# Mutations in a minibinder against a TerB family protein

The target is a TerB family tellurite resistance protein from Myxococcia.

Target sequence: MAAMNAQQESMVKSLVAVAWADGRMEQEESEVVQALVSAFEIAPEDVEAVLEYARTPRTLDDAPIAGLTPEQRKTLLEHAVILTYIDGEQDAQERAVLRDLIGRLGLSEEEAATILVTAEERARRLLDLL

Starting binder sequence: RAREIIERYRREGKLMSVEEVIKLLRNLDEEEADEILEPLAEHIRRIALYHPTGYQGEYAEELLRALKEGGIKGAKKKAEELAERIRRARRQ

A model of the two together, with the target as the first chain:
Amino acid sequence: MAAMNAQQESMVKSLVAVAWADGRMEQEESEVVQALVSAFEIAPEDVEAVLEYARTPRTLDDAPIAGLTPEQRKTLLEHAVILTYIDGEQDAQERAVLRDLIGRLGLSEEEAATILVTAEERARRLLDLL
Amino acid sequence: RAREIIERYRREGKLMSVEEVIKLLRNLDEEEADEILEPLAEHIRRIALYHPTGYQGEYAEELLRALKEGGIKGAKKKAEELAERIRRARRQ
């Protein structure tokens, strides 16, 4: 059995690329990877490989999104939005990364808008609870 | 001690599952409460943020609200409720 299936690999690599693009990987590499491991249920034997992948600077061009289904693309965007809020309010660079990602994912404007609104409202609510 | 557990997870860049937080809260000595309140709240918030859908995020948000509204006592009460909810869901 393969240790990581193609869907898990695509999702994880794409979100690592988002985290690099928004500038958070230099100080939060381990936290980002462990959160992705949890969210996508990465097997323990694959965690070190994910960490090694994450050590190399990535861009959205590296994100292997072509094989993702429409549902998987929506899930990717949901996680990408949350990543931009981990340390507080979204900044202009992070918003630009999300716009670029949306274009690459090929989601309709309506689908992307719904996901952004829902994910942003939840992220802001959670930040306010602290 | 609960403080050491939370600090180890943060130092190692790891995120507890919501079940692990529930267990920690249910076993927490109230005398430890004040020293871990803020670190615990921050950790639960990160669980909720990293789980945008599904029960882990929902339960983490419920725990965080209970902690903010009722302190450690409120969080412990919610943890008992969530443990019961999980147990019932697994029987069906």

Every structure and outcome described here is a computer prediction of the interface, and none is a laboratory measurement.

(1) With Y50→H in the binder's third helix, predicted affinity falls. The tyrosine lies against target A35 and I86, whereas the histidine variant cannot be placed reliably on the target. A smaller, more polar ring probably covers these nonpolar side chains less well. The starting sequence remains the working design.

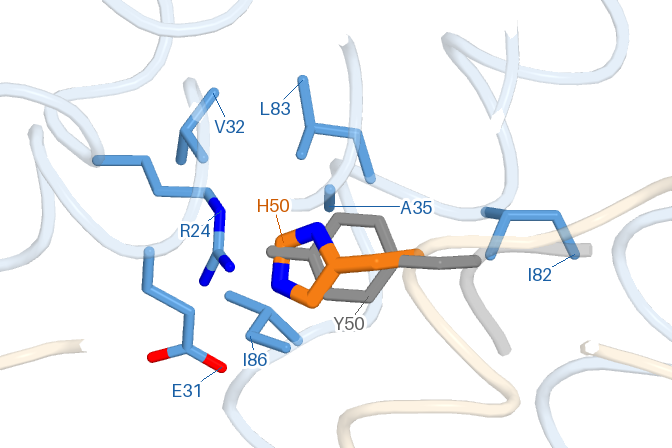
Y50→H near target A35, I82 and I86, with the old side chain gray, the new one orange and target residues blue. Only one of the repeated predictions is pictured each time, with dashes for its possible hydrogen bonds; a bond that most other predictions lack is treated as absent in the text.

(2) E61→Y, in the fourth helix, ranks lower than the working design. The glutamate forms salt bridges with target R122 and R125 and rests against L126. Tyrosine has no negative charge to offer these arginines, which may be why no dependable pose emerges.

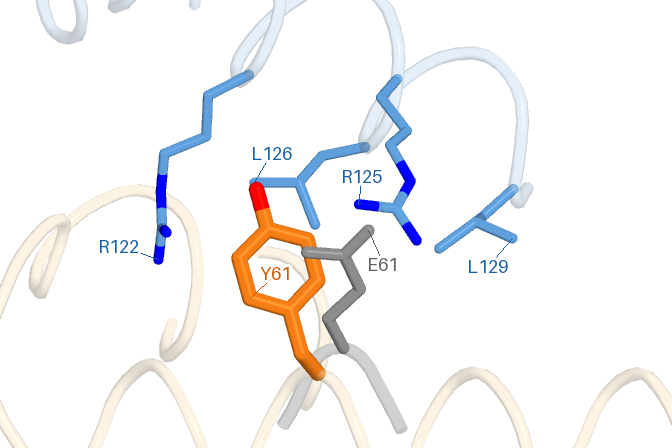
E61→Y beside target R122, R125 and L126.

(3) E61→W also brings a predicted loss and an uncertain pose. Tryptophan could in principle stack against arginine or leucine, but both aromatic substitutions suggest that extra ring surface does not compensate for the salt bridges to target R122 and R125.

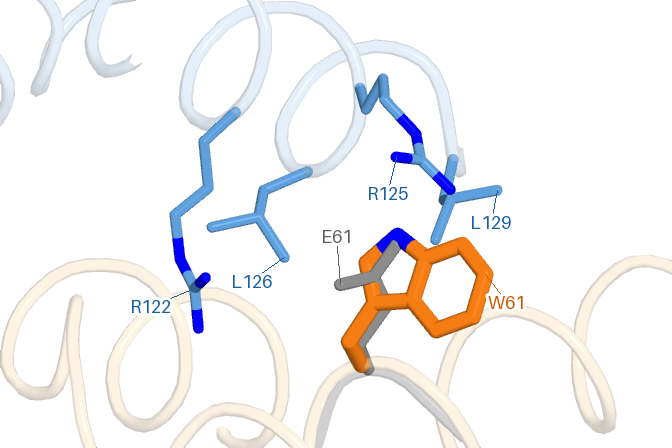
E61→W with target R122, R125 and L126.

(4) E12→Q leaves the ranking essentially unchanged and is not kept. This binder loop residue makes a backbone hydrogen bond to target S30, which the glutamine only grazes. Neither that bond nor the negative charge seems to contribute much.

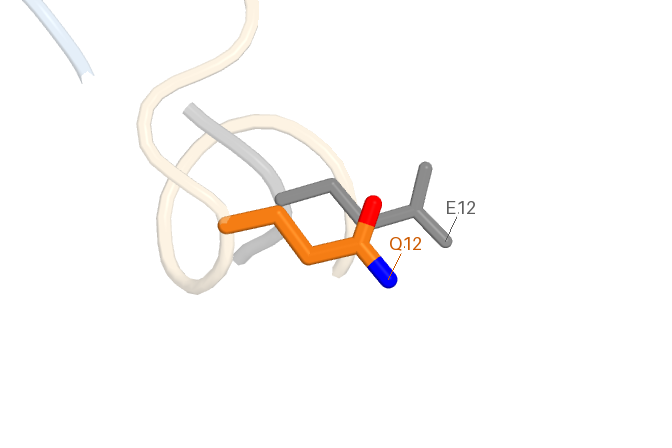
E12→Q, with no target residue near enough to be drawn.

(5) For R65→E, predicted affinity holds about level, and the mutation is set aside. The binder's arginine in helix 4 sits near the like charge of target R125, so reversing it might seem attractive. The variant's pose is too uncertain to show a new salt bridge, and the contacts leave the result unexplained.

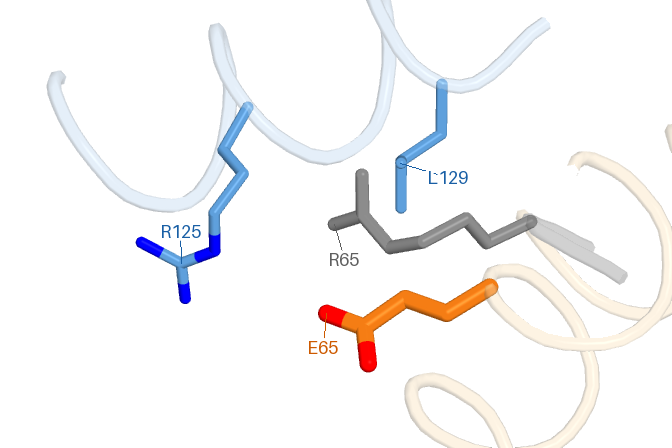
R65→E near target R125 and L129.

(6) The modelled interface deteriorates with Y50→Q, and the binder's placement becomes doubtful. Glutamine is polar and flexible, without a broad face to lay over target A35 and I86. As with histidine, the likely cost is lost nonpolar contact.

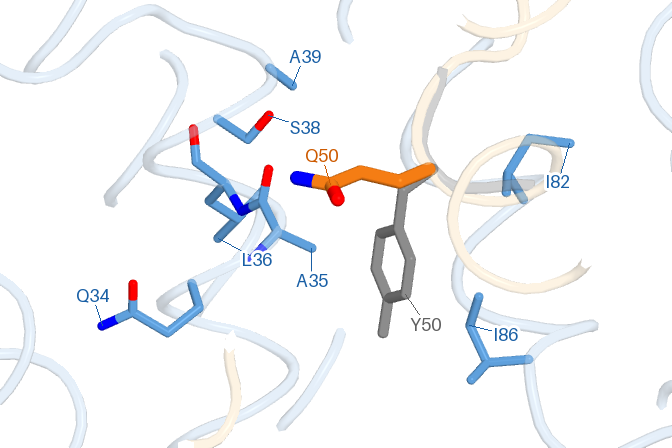
Y50→Q laid onto the earlier design's pose, near target A35, I82 and I86.

(7) L49→P is expected to hurt. The leucine in helix 3 nestles among target I82, I86, A123 and L126, and the proline variant has no trustworthy pose. Proline is too short to fill the same hydrophobic space and, lacking an amide hydrogen, may also distort the helix.

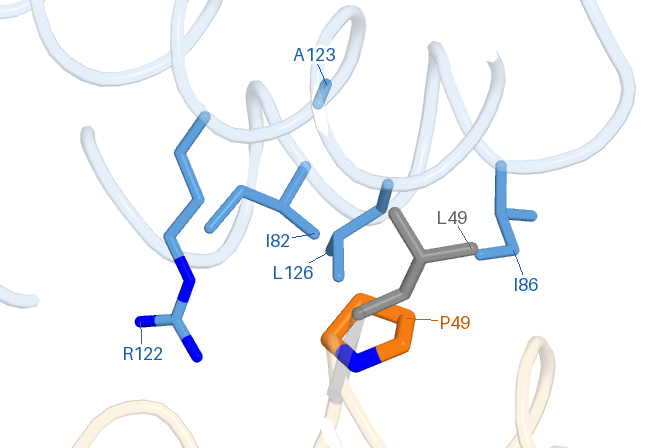
L49→P among target I82, I86, A123 and L126.

(8) The design carrying A48→M ranks lower. This helix 3 alanine touches target L126 and makes a backbone hydrogen bond to R122. The methionine variant cannot be positioned with confidence, but a long side chain plausibly obstructs so close an approach.

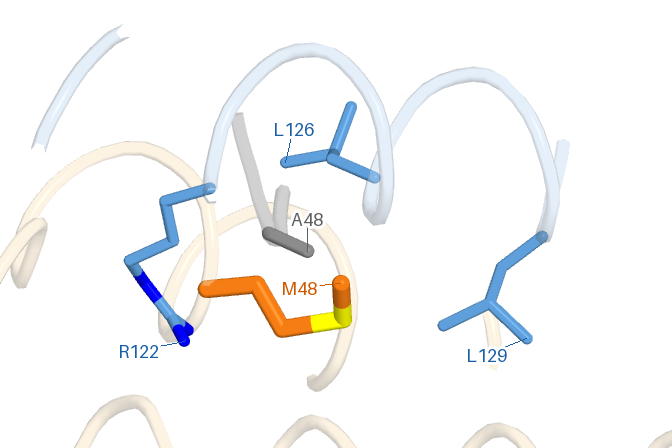
A48→M beside target R122 and L126.

(9) Predicted affinity falls for R46→E/A48→D, and the pose is unresolved. Binder R46, in helix 3, forms salt bridges with target E31 and D87, which a glutamate would repel. Aspartate at 48 would bring charge close to the nonpolar target L126. Either mutation could be responsible.

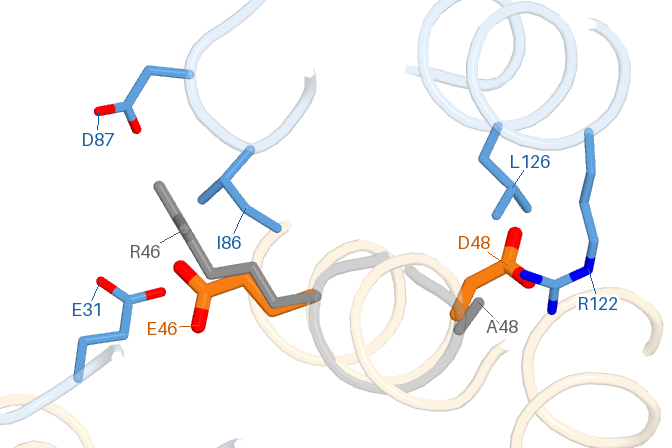
R46→E/A48→D laid onto the earlier design's pose, with target E31, D87, R122 and L126.

(10) L49→Y/R65→G gives a predicted loss, with no reliable placement. Tyrosine may be too bulky and polar for the leucine's site between target I82 and L126. Glycine removes a like charge near target R125 but tends to destabilize helices. Neither mutation is tested alone, so their effects cannot be separated.

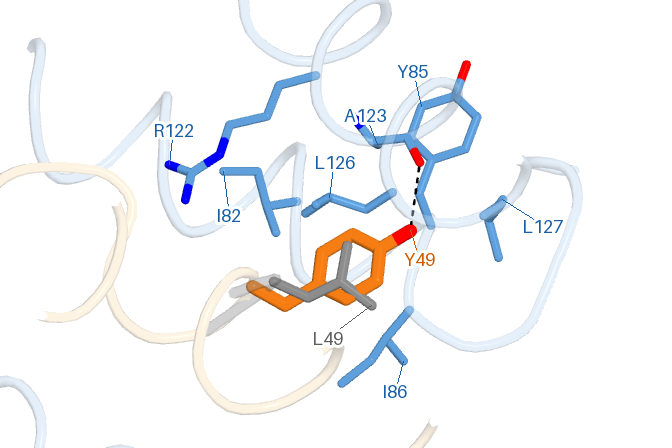
L49→Y amid target I82, I86, A123 and L126.

(11) With I47→L/T53→Y, predicted affinity rises, and this becomes the working design. Position 47 in helix 3 has no consistent target contact before or after. In the following loop, T53 only brushes target E78, whereas tyrosine lies against T75 and E78 and hydrogen bonds to the latter. Binder R46 also gains a salt bridge with target E28. The tyrosine's longer reach is a plausible explanation, although the leucine may contribute from within the binder.

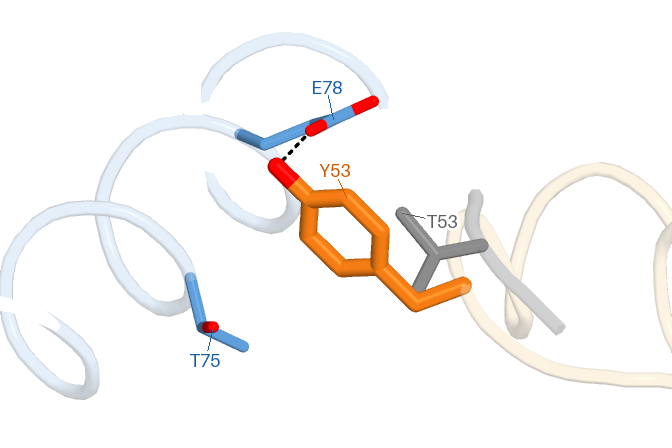
T53→Y beside target T75 and E78.

(12) L64→T ranks below the new working design. The leucine in helix 4 rests on target L129, while the threonine variant's position is unclear. A shorter, polar residue that is less suited to helices probably cannot maintain this hydrophobic contact.

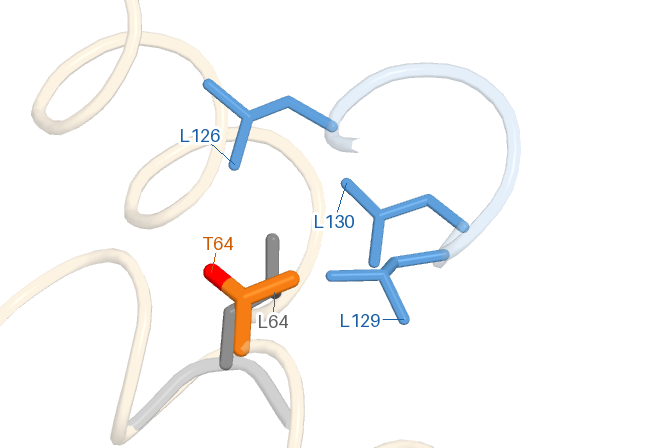
L64→T near target L126, L129 and L130.

(13) Y50→T causes a large predicted loss and leaves no credible pose. In the working design, the tyrosine spans target E31, A35, L83 and I86, a surface too wide for threonine. Together with the histidine and glutamine results, this suggests a need for a large aromatic side chain.

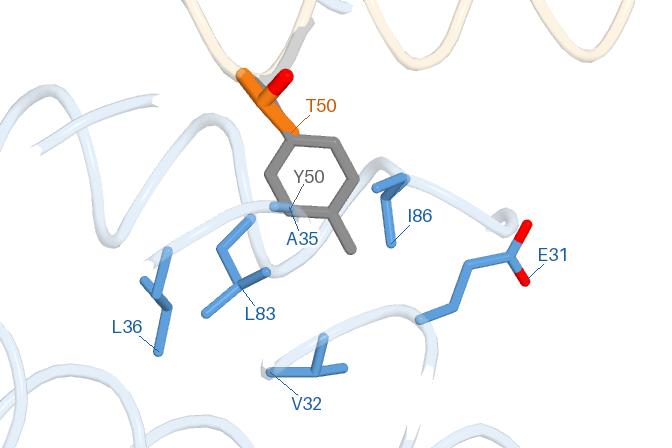
Y50→T with target E31, A35, L83 and I86.

(14) The modelled interface deteriorates sharply with A48→P. The alanine sits against target L126, and the variant cannot be placed securely. Proline probably disturbs the helix that also presents binder L49 and Y50. Alanine, being both compact and helix-forming, appears to suit this position better than methionine or proline.

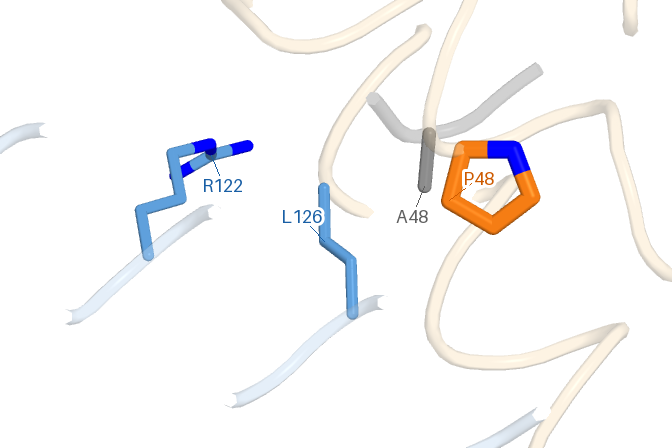
A48→P next to target R122 and L126.

(15) A48→P/K68→E ranks far lower, again with an indeterminate pose. Binder K68, in helix 4, contacts target L129, and a glutamate there could be repelled by the neighbouring target D128. Since the proline alone brings a large predicted loss, little can be concluded about position 68.

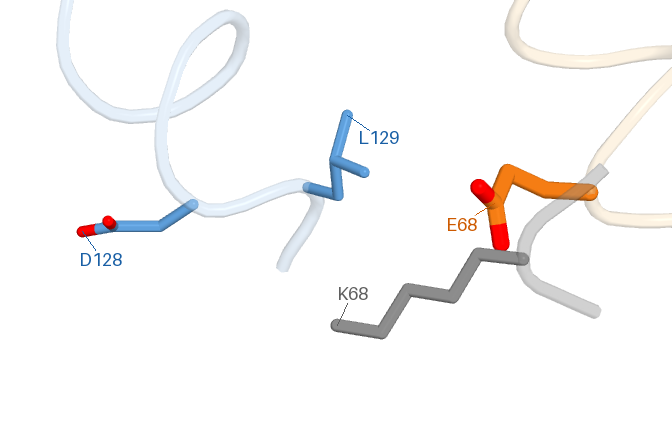
K68→E near target D128 and L129.

(16) Predicted affinity falls steeply for L15→Y/G57→N. The binder's loop leucine touches target A35 and makes a backbone hydrogen bond to Q34, while G57 in helix 4 just skims target R122. Either larger side chain might crowd the interface, but with paired mutations and no dependable pose the cause stays open.

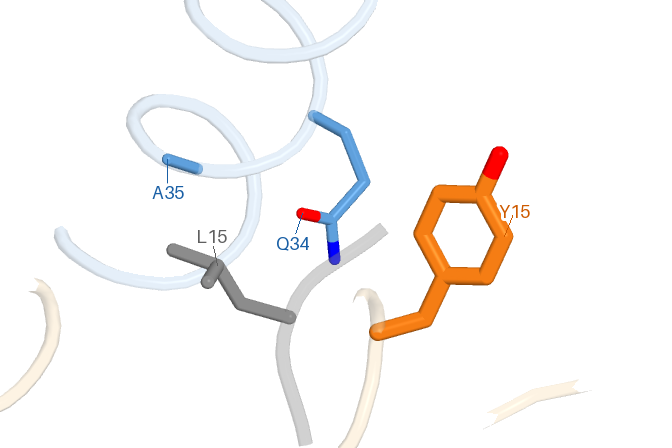
L15→Y laid onto the earlier design's pose, near target Q34 and A35.

(17) K14→R yields a predicted gain and joins the working design. The loop lysine lies against target Q34, which the arginine scarcely reaches, so direct contact does not explain the result. Elsewhere, binder L15 comes to touch target E31, and Y50 gains a backbone hydrogen bond to target H79. The benefit may come from a small adjustment in how the binder sits.

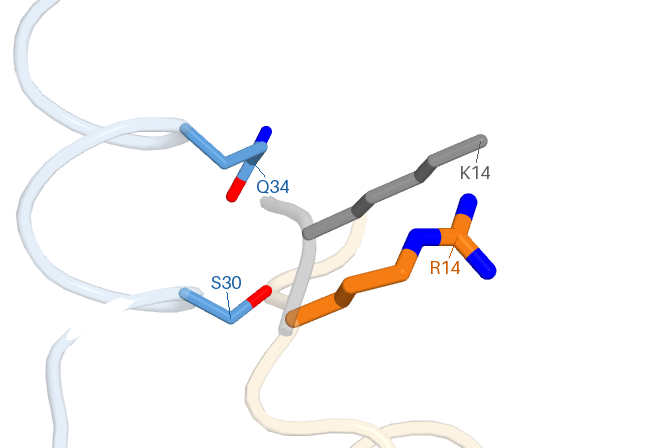
K14→R with target S30 and Q34.

(18) The modelled interface improves greatly with G13→T, which is carried forward. The loop glycine makes backbone hydrogen bonds to target S30 and E31, whereas threonine meets target L51. Binder Y9 and E12 gain backbone hydrogen bonds to target Q34. Binder L15 trades its own hydrogen bond to Q34 for packing against it and leaves target E31, while binder R46 loses its salt bridge with target E28. Threonine probably restricts the flexible loop and supplies a nonpolar contact, favoring a different seating.

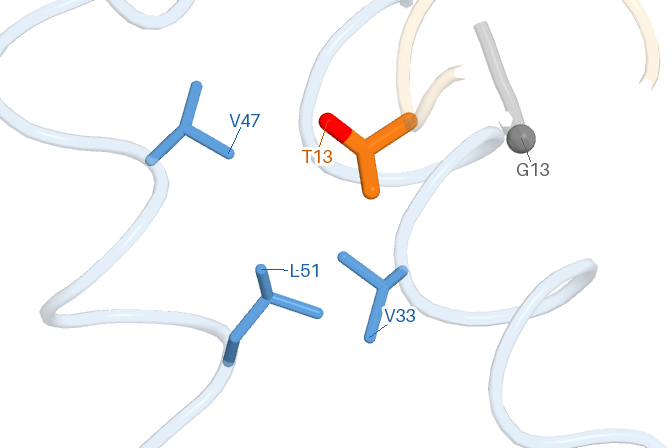
G13→T near target V33, V47 and L51, with the old binder laid onto the new pose.

(19) L49→E is expected to hurt badly. The leucine contacts target I82, A123 and L126 and makes a backbone hydrogen bond to R122, while the variant has no convincing pose. Despite that nearby arginine, burying a carboxylate among nonpolar groups is likely to be costly. Like the designs containing proline or tyrosine here, this points to a site suited to an aliphatic side chain of leucine's size.

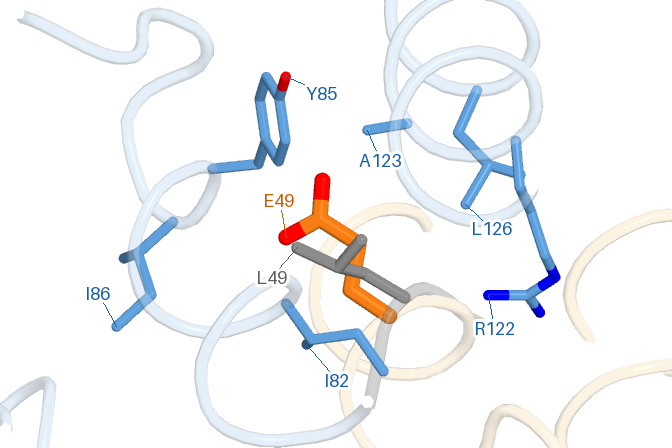
L49→E laid onto the earlier design's pose, among target I82, R122, A123 and L126.

The best design overall is design 18, which carries G13→T/K14→R/I47→L/T53→Y. It ranks far higher than the starting binder, and its interface is predicted with confidence.

Final binder sequence: RAREIIERYRRETRLMSVEEVIKLLRNLDEEEADEILEPLAEHIRRLALYHPYGYQGEYAEELLRALKEGGIKGAKKKAEELAERIRRARRQ

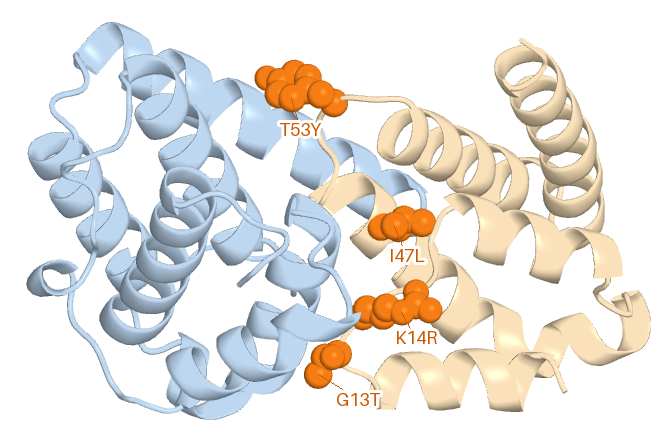
The final complex, with the target pale blue, the binder pale orange and the side chains that differ from the start as orange spheres.

The predictions favor a hydrophobic centre on the binder's third helix: a compact alanine at 48 against target L126, leucine at 49 among target I82, A123 and L126, and tyrosine at 50 over target A35, S38, A39 and I86. Helix 4 supports it with an acidic residue at 61 facing target R125 and leucine at 64 against target L126 and L129. Binder R45, H51 and P52 also contact the target, but remain untested.

At the edges, the predictions favor threonine at binder position 13 reaching target L51, arginine at 14, and tyrosine at 53 hydrogen bonding to target E78, the last tested only alongside leucine at 47. The charges at binder positions 12 and 65 appear to matter little. The changes to avoid, on these predictions, are proline at 48 or 49, added bulk at 48, negative charge at 49, smaller polar residues at 50 or 64, and aromatic replacements for the glutamate at 61.